# Mutating a minibinder against a Cryptococcus ABM domain-containing protein

Target, an ABM domain-containing protein from Cryptococcus: MVHTIIAHFHARPESAQEIKDILKEGAALYVKDKGTINWYVMHDHEDSTKFYAVERYESRAAVDVHINNPFFKHFCDFVGPRLVTPMTITQTEEF

Starting minibinder: SPDEEMRRQNYLVIDRMLPRDFSTITEEDVAESEGMSSDETFAHIKMLLARGRAILAAAGLSPDDDN

Folding the sequences together gives this model.
Amino acid sequence: MVHTIIAHFHARPESAQEIKDILKEGAALYVKDKGTINWYVMHDHEDSTKFYAVERYESRAAVDVHINNPFFKHFCDFVGPRLVTPMTITQTEEF
Amino acid sequence: SPDEEMRRQNYLVIDRMLPRDFSTITEEDVAESEGMSSDETFAHIKMLLARGRAILAAAGLSPDDDN
């Protein structure tokens, strides 16, 4: 069963480009992780400070691999201070 | 600091999304994370993942390690 996580990042306006850049870099690295199917990045059609990552995994075990990627801690440490509010996530199952 | 608090809150989001269906994550585990720094919360996430894998292994269940 494909496990899909939708992450929401509301960047501070002055940090939006940095958030966009690290999301692109992260996506290119994370998609290579074992069990990661896709790692898509986008921003809201009407508000370019609101970013989304659509993360598709073969199983919950692949999320463990993702969290253990060497880039993950840096990504999270960089992103956190640049957000207006804490990130939110929605865990889903595709049908 | 405000930066550290944002890092901490983001790690707490991840810590709390981890599956609770293993019956190993207790109210005490959740309470412990309330006082942690961001680095400690990250280590707590890693511990919870490792504990869950050990429980599956002891039950003869394998996390799909090809996934």

All structures and binding effects described here were computed, and none were measured.

## Met17 to Phe, Phe42 to Glu, Asn67 to Ile

The binder received phenylalanine in place of Met17, glutamate in place of Phe42 and isoleucine in place of Asn67, and predicted affinity fell steeply. Met17 had rested against the target's Ile89 and Gln91, and Phe42 against its Phe72 and Lys73. The variant could not be placed reliably, and no single mutation could be blamed. The starting design remained the current lead.

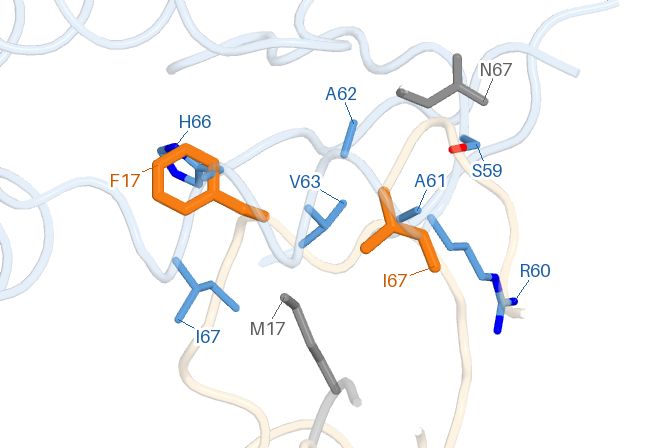
Phe17 and Ile67 overlaid on the earlier pose near target Arg60, Val63 and Ile67, with old side chains gray, new ones orange and target residues blue. Throughout, dashed lines are the polar contacts of just the one model drawn; the text goes by what most predictions agree on, which may be fewer bonds.

## Lys46 to Met, Asp66 to Tyr, Asn67 to Arg

Methionine in place of Lys46, tyrosine in place of Asp66 and arginine in place of Asn67 were together strongly disfavored by the calculation. No dependable complex emerged. Methionine could not reproduce Lys46's hydrogen bond to target Asn68, though the tail mutations, at positions without steady contacts, may also have mattered.

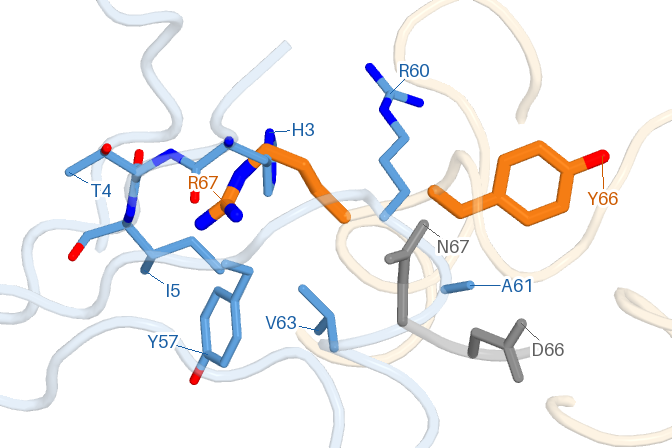
Tyr66 and Arg67 overlaid on the earlier pose near target His3, Tyr57 and Arg60.

## Asp21 to Leu

Leucine in place of Asp21 was predicted to be highly deleterious. In the starting design, Asp21 formed a salt bridge with target Arg60. Removing that charge pair may explain why this variant had no well-defined binding position.

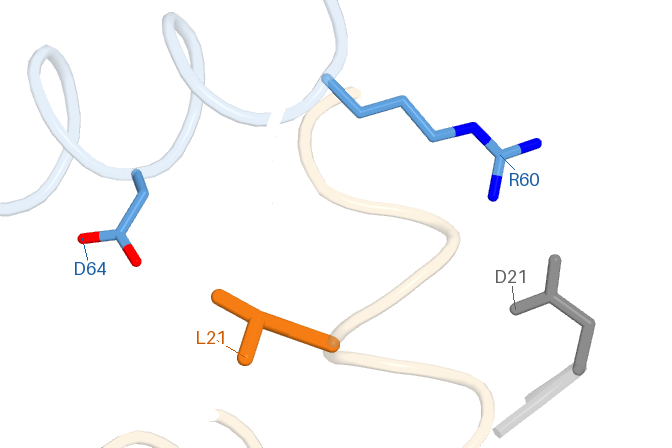
Leu21 overlaid on the earlier pose beside target Arg60 and Asp64.

## Arg7 to Ile, Met17 to Thr, Thr41 to Val

With isoleucine in place of Arg7, threonine in place of Met17 and valine in place of Thr41, predicted affinity rose. In the first helix, Ile7 still lay against target Asp77 and Pro81, while Thr17 kept the contacts with target Ile89 and Gln91, including a backbone hydrogen bond to the latter. Position 41, in the third helix, had no steady partner before or after.

Elsewhere, binder Leu18 reached target Gln91, binder Lys46 stopped leaning on target Asn68, and binder Asp39 no longer sat near the like charge of target Asp77. Reduced repulsion may have helped, but no mutation could be credited alone. All three were carried into the current lead.

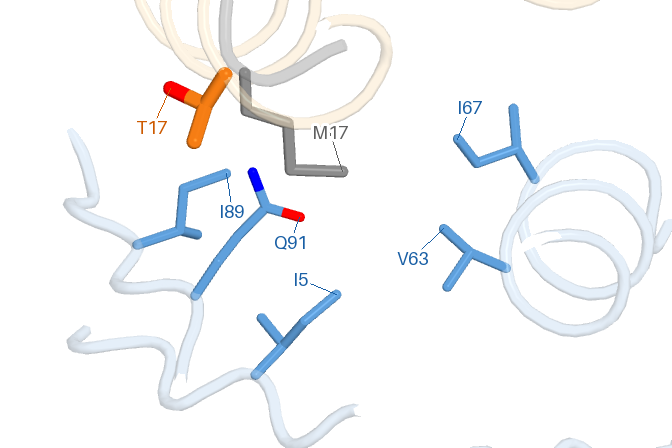
Threonine in place of Met17, with target Ile67, Ile89 and Gln91.

## Phe22 to Leu

Leucine in place of Phe22 was predicted to be neutral and was not kept. This loop position lost contact with target Arg60, as did binder Asp21, suggesting that those contacts contributed little here.

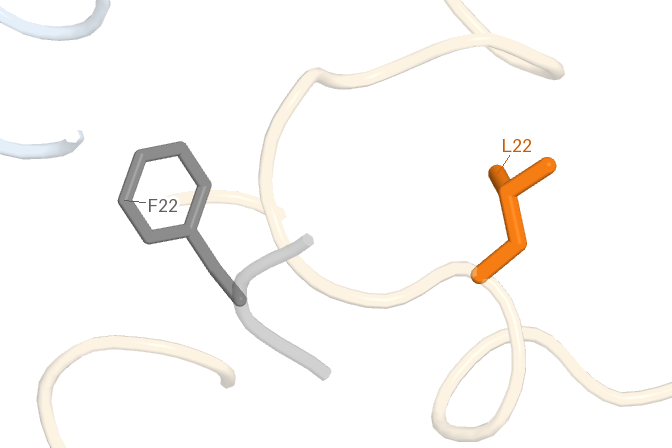
Leucine in place of Phe22, with the old binder overlaid on the new pose.

## Ile14 to Thr, Asp39 to Thr, Phe42 to Lys

The calculation strongly disfavored a variant with threonine in place of both Ile14 and Asp39 and lysine in place of Phe42. Ile14 had touched target Phe72 and Met87, Asp39 had formed a salt bridge with target Lys73, and Phe42 had lain across target Phe72 and Lys73. Disturbing hydrophobic packing and a charge pair together plausibly explained the lack of a reliable complex.

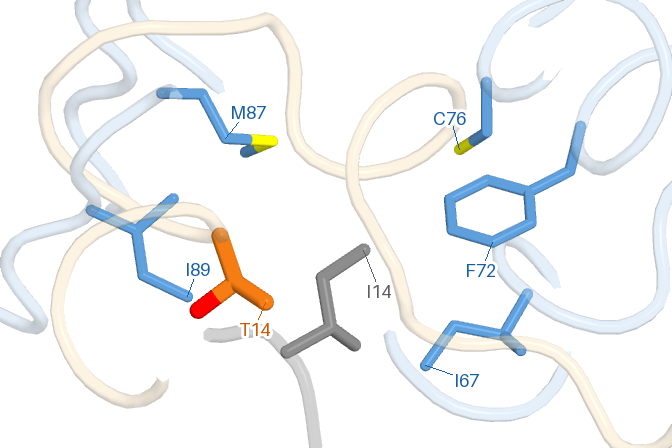
Thr14 overlaid on the earlier pose near target Phe72, Cys76 and Met87.

## Phe42 to Lys

On its own, lysine in place of Phe42 also sent predicted affinity sharply down, leaving the binder's placement uncertain. It removed an aromatic partner for target Phe72 and introduced a positive charge near target Lys73, either of which could have been costly.

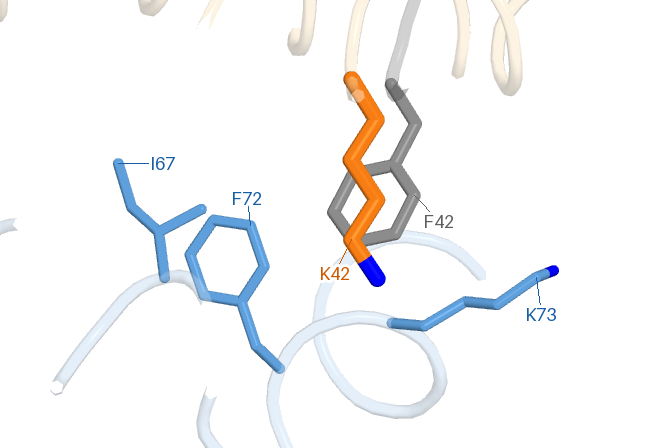
Lysine in place of Phe42, with target Ile67, Phe72 and Lys73.

## Asn67 to Tyr

Tyrosine in place of Asn67 was predicted to be beneficial and joined the current lead. Neither residue, at the binder's C-terminus, touched the target consistently, so the contacts did not explain the gain.

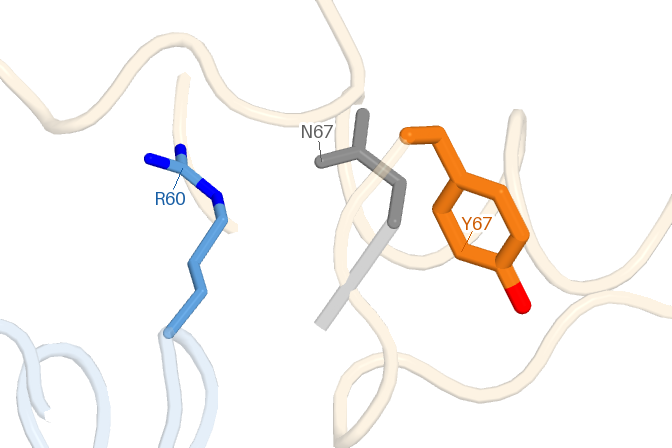
Tyrosine in place of Asn67, with target Arg60.

## Leu18 to Asp, Asp21 to Leu, Pro63 to Leu

Aspartate in place of Leu18, combined with leucine in place of both Asp21 and Pro63, was predicted to be very deleterious. No convincing complex was found. Leu18 had grazed target Ile67 and Gln91, Pro63 had met target Ala61, and Asp21 by now had no steady partner. A new charge near the hydrophobic Ile67 may have hurt, but the effects were not separated.

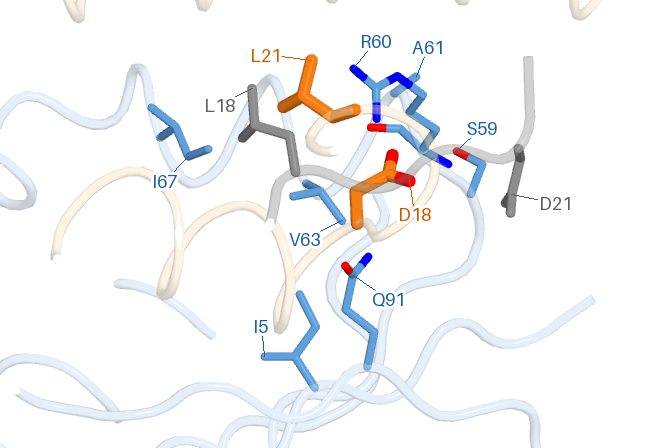
Asp18 and Leu21 overlaid on the earlier pose near target Arg60, Ile67 and Gln91.

## Phe42 to Ile

Predicted affinity dropped heavily with isoleucine in place of Phe42, and the binder found no settled position. Hydrophobicity alone was apparently insufficient: a short, branched side chain probably could not cover target Phe72 and Lys73 as the flat ring had.

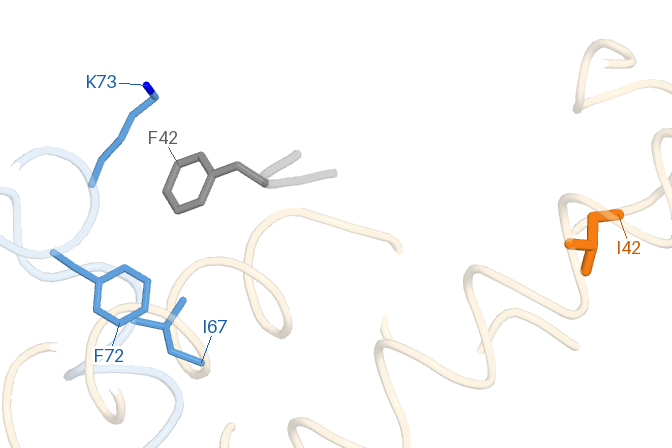
Ile42 overlaid on the earlier pose beside target Ile67, Phe72 and Lys73.

## Asp3 to Ala, Pro19 to Ala, Pro63 to Asp

A variant with alanine in place of both Asp3 and Pro19 and aspartate in place of Pro63 was heavily disfavored by the calculation. Asp3 had touched target Pro81 and Pro63 target Ala61, while Pro19 had no regular partner. The binder adopted a different pose in which none of the new residues made lasting contact.

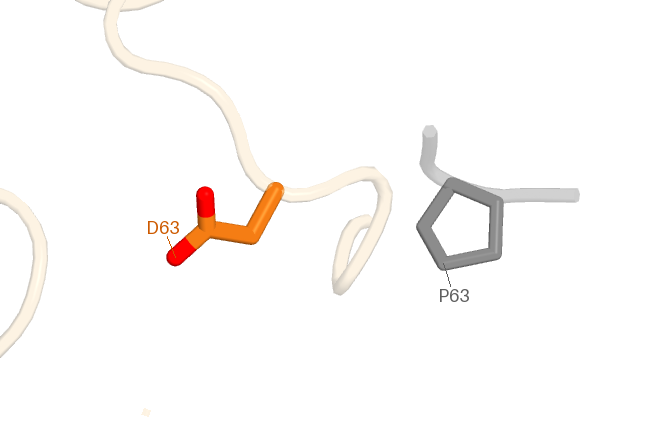
Aspartate in place of Pro63, with the old binder overlaid on the new pose.

## Ile45 to Trp

Tryptophan in place of Ile45 caused a large fall in predicted affinity. From the third helix, it kept the contact with target Ile67 and reached target Phe72, while binder Val13 and Thr17 also gained contacts. However, binder Tyr11 lost its hydrogen bond to the backbone of target Lys73, and binder Leu49 and Pro63 parted from target Asp64 and Ala61, respectively. The bulky ring may have displaced more valuable interactions than it added.

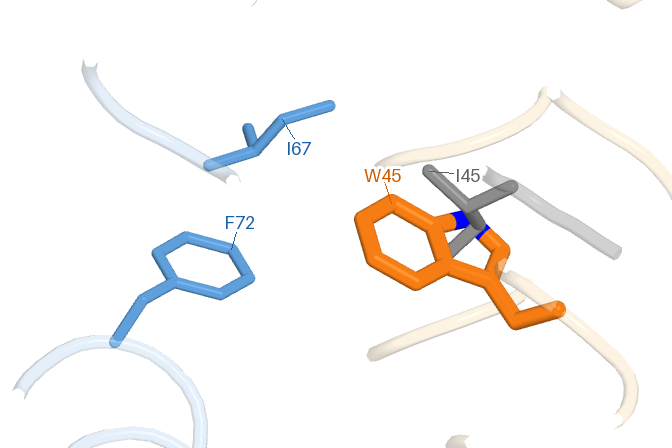
Tryptophan in place of Ile45, with target Ile67 and Phe72.

## Ser23 to Tyr

Tyrosine in place of Ser23 was predicted to be strongly deleterious, with no trustworthy bound arrangement. This loop serine had made no steady contact with the target, so lost contacts offered no explanation.

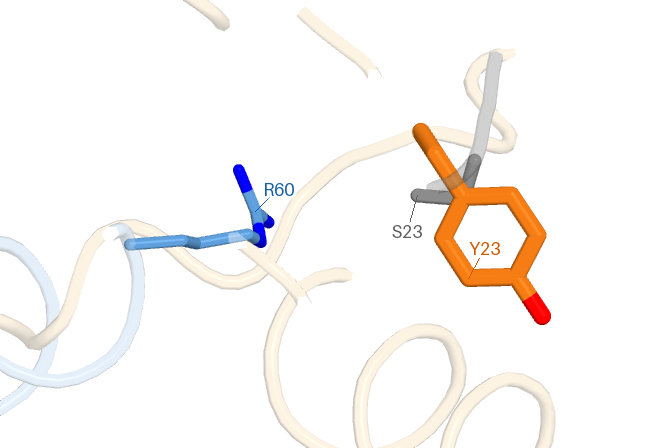
Tyr23 overlaid on the earlier pose near target Arg60.

## Arg20 to Ala

With alanine in place of Arg20, predicted affinity fell far below the current lead's. Arg20, near the end of the first helix, had only brushed target Arg60 and Gln91. Alanine held neither and the pose changed, suggesting that arginine mattered more than its light contacts implied.

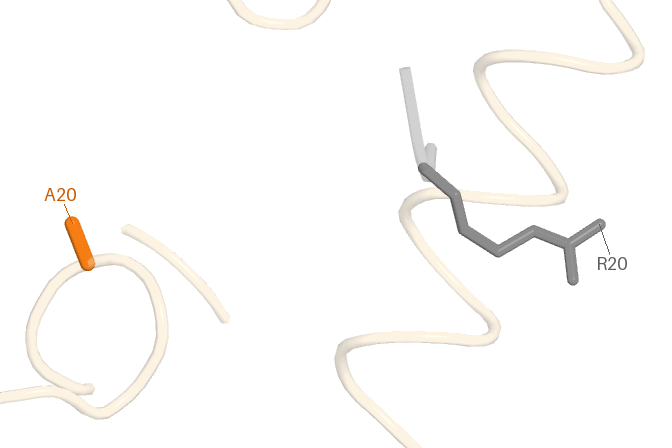
Alanine in place of Arg20, with the old binder overlaid on the new pose.

## Ser23 to Thr

Threonine in place of Ser23 left predicted affinity essentially unchanged and was not retained. Like serine, it had no steady target partner. Target Ala61 gained a contact with binder Phe22 and a backbone hydrogen bond with binder Pro63, without evident benefit.

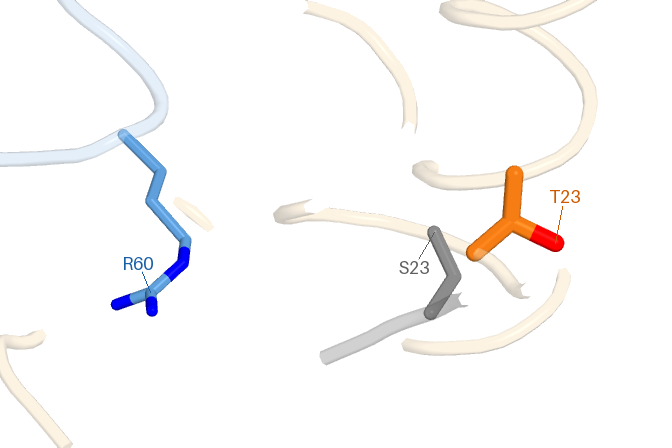
Threonine in place of Ser23, with target Arg60.

## Ile14 to Arg

The calculation strongly disfavored arginine in place of Ile14 and gave no reliable complex. Ile14 had sat against target Phe72, a nonpolar surface probably ill suited to a long, charged side chain.

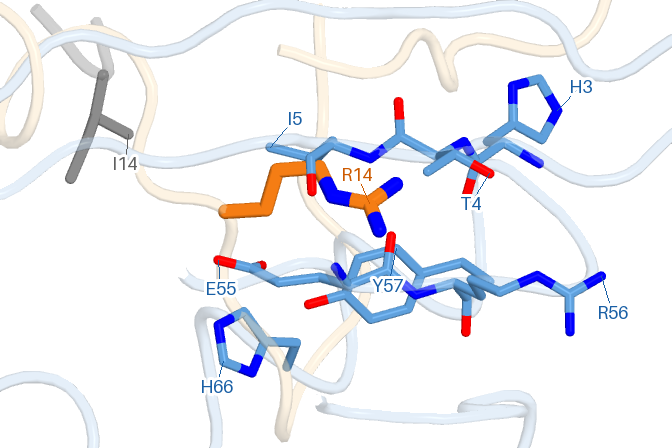
Arg14 overlaid on the earlier pose, with target Ile5, Glu55 and Tyr57.

## Phe42 to Asn

Asparagine in place of Phe42 was predicted to be deleterious. The small polar side chain only skimmed target Phe72 and Lys73, again suggesting a need for the ring. Binder Thr17 gained contacts, binder Lys46 traded its hydrogen bond to target Asn68 for contact with target Ile67, and binder Asp66 lost hold of target Met1 and His3.

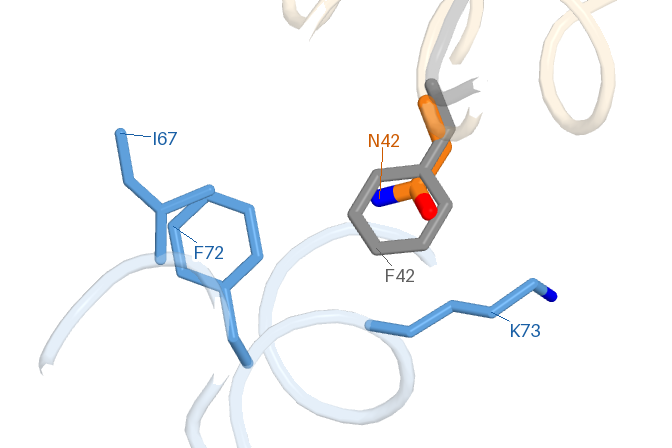
Asparagine in place of Phe42, with target Ile67, Phe72 and Lys73.

## Asp21 to Leu, with Ile7, Thr17, Val41 and Tyr67 present

Leucine in place of Asp21 was now predicted to be highly beneficial and was carried forward. Where aspartate had no steady partner, Leu21 nestled against target Val63 and hydrogen-bonded through its backbone to target Arg60. Binder Val13, Thr17 and Phe22 gained contacts with target Met87, Ile89 and Asp64, respectively, while binder Ile45, Lys46 and Asp66 lost interactions.

The same mutation had sharply lowered predicted affinity in the starting design, where it removed a salt bridge. With that bridge already gone, leucine could plausibly add hydrophobic contact at little cost. Its earlier combination with Asp18 and Leu63 may have masked that benefit.

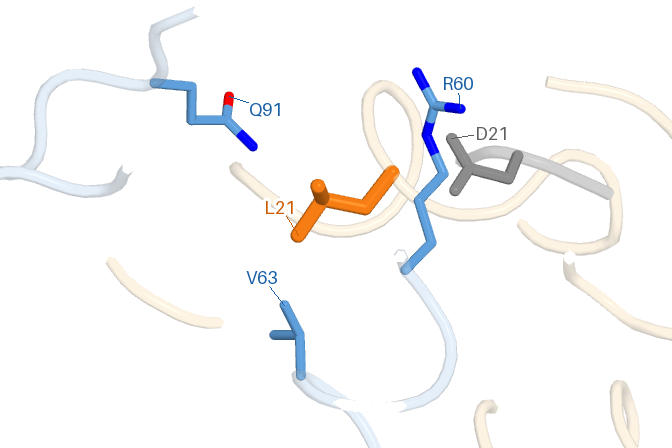
Leucine in place of Asp21 near target Arg60, Val63 and Gln91, with the old binder overlaid on the new pose.

## What this target wants from a binder

The best design overall: SPDEEMIRQNYLVIDRTLPRLFSTITEEDVAESEGMSSDEVFAHIKMLLARGRAILAAAGLSPDDDY

It carried Ile7, Thr17, Leu21, Val41 and Tyr67, had a confidently modelled interface, and was strongly favored over the start by the calculation.

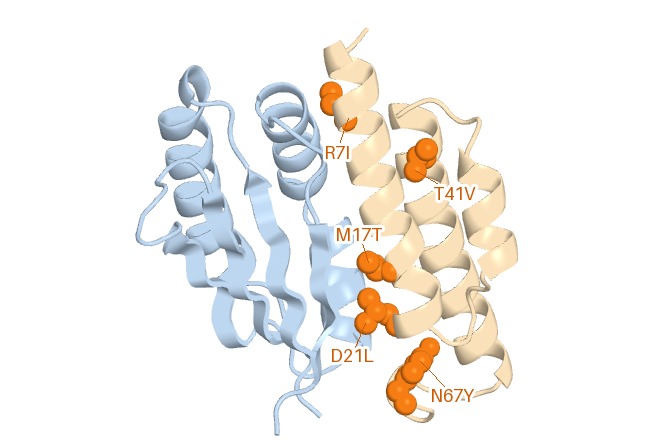
The final complex, with the target pale blue, the binder pale orange and side chains that differ from the start as orange spheres.

The predictions favored hydrophobic side chains around target Phe72, Met87 and Ile89: aliphatic Val13 and Ile14, and aromatic Phe42, for which no tested replacement was tolerated. Binder Leu21 and Leu49 extended this surface to target Val63 and Ile67, while binder Met6 and Ile7 met target Pro86 and Pro81.

Polar contacts, none tested individually, completed the favored interface. Binder Asn10 hydrogen-bonded to the backbone of target Met87, and binder Tyr11 to target Asp77 and the Lys73 backbone. Binder Asp39 and Arg53 supplied opposite charges for target Lys73 and Asp64.

On the binder, the predictions argued against positive charge at 14 or 42, large rings at 23 or 45, and trimming Arg20 to alanine. They favored leucine at 21 only after aspartate had lost its salt bridge, so a mutation disfavored in one design may deserve another try once its surroundings change.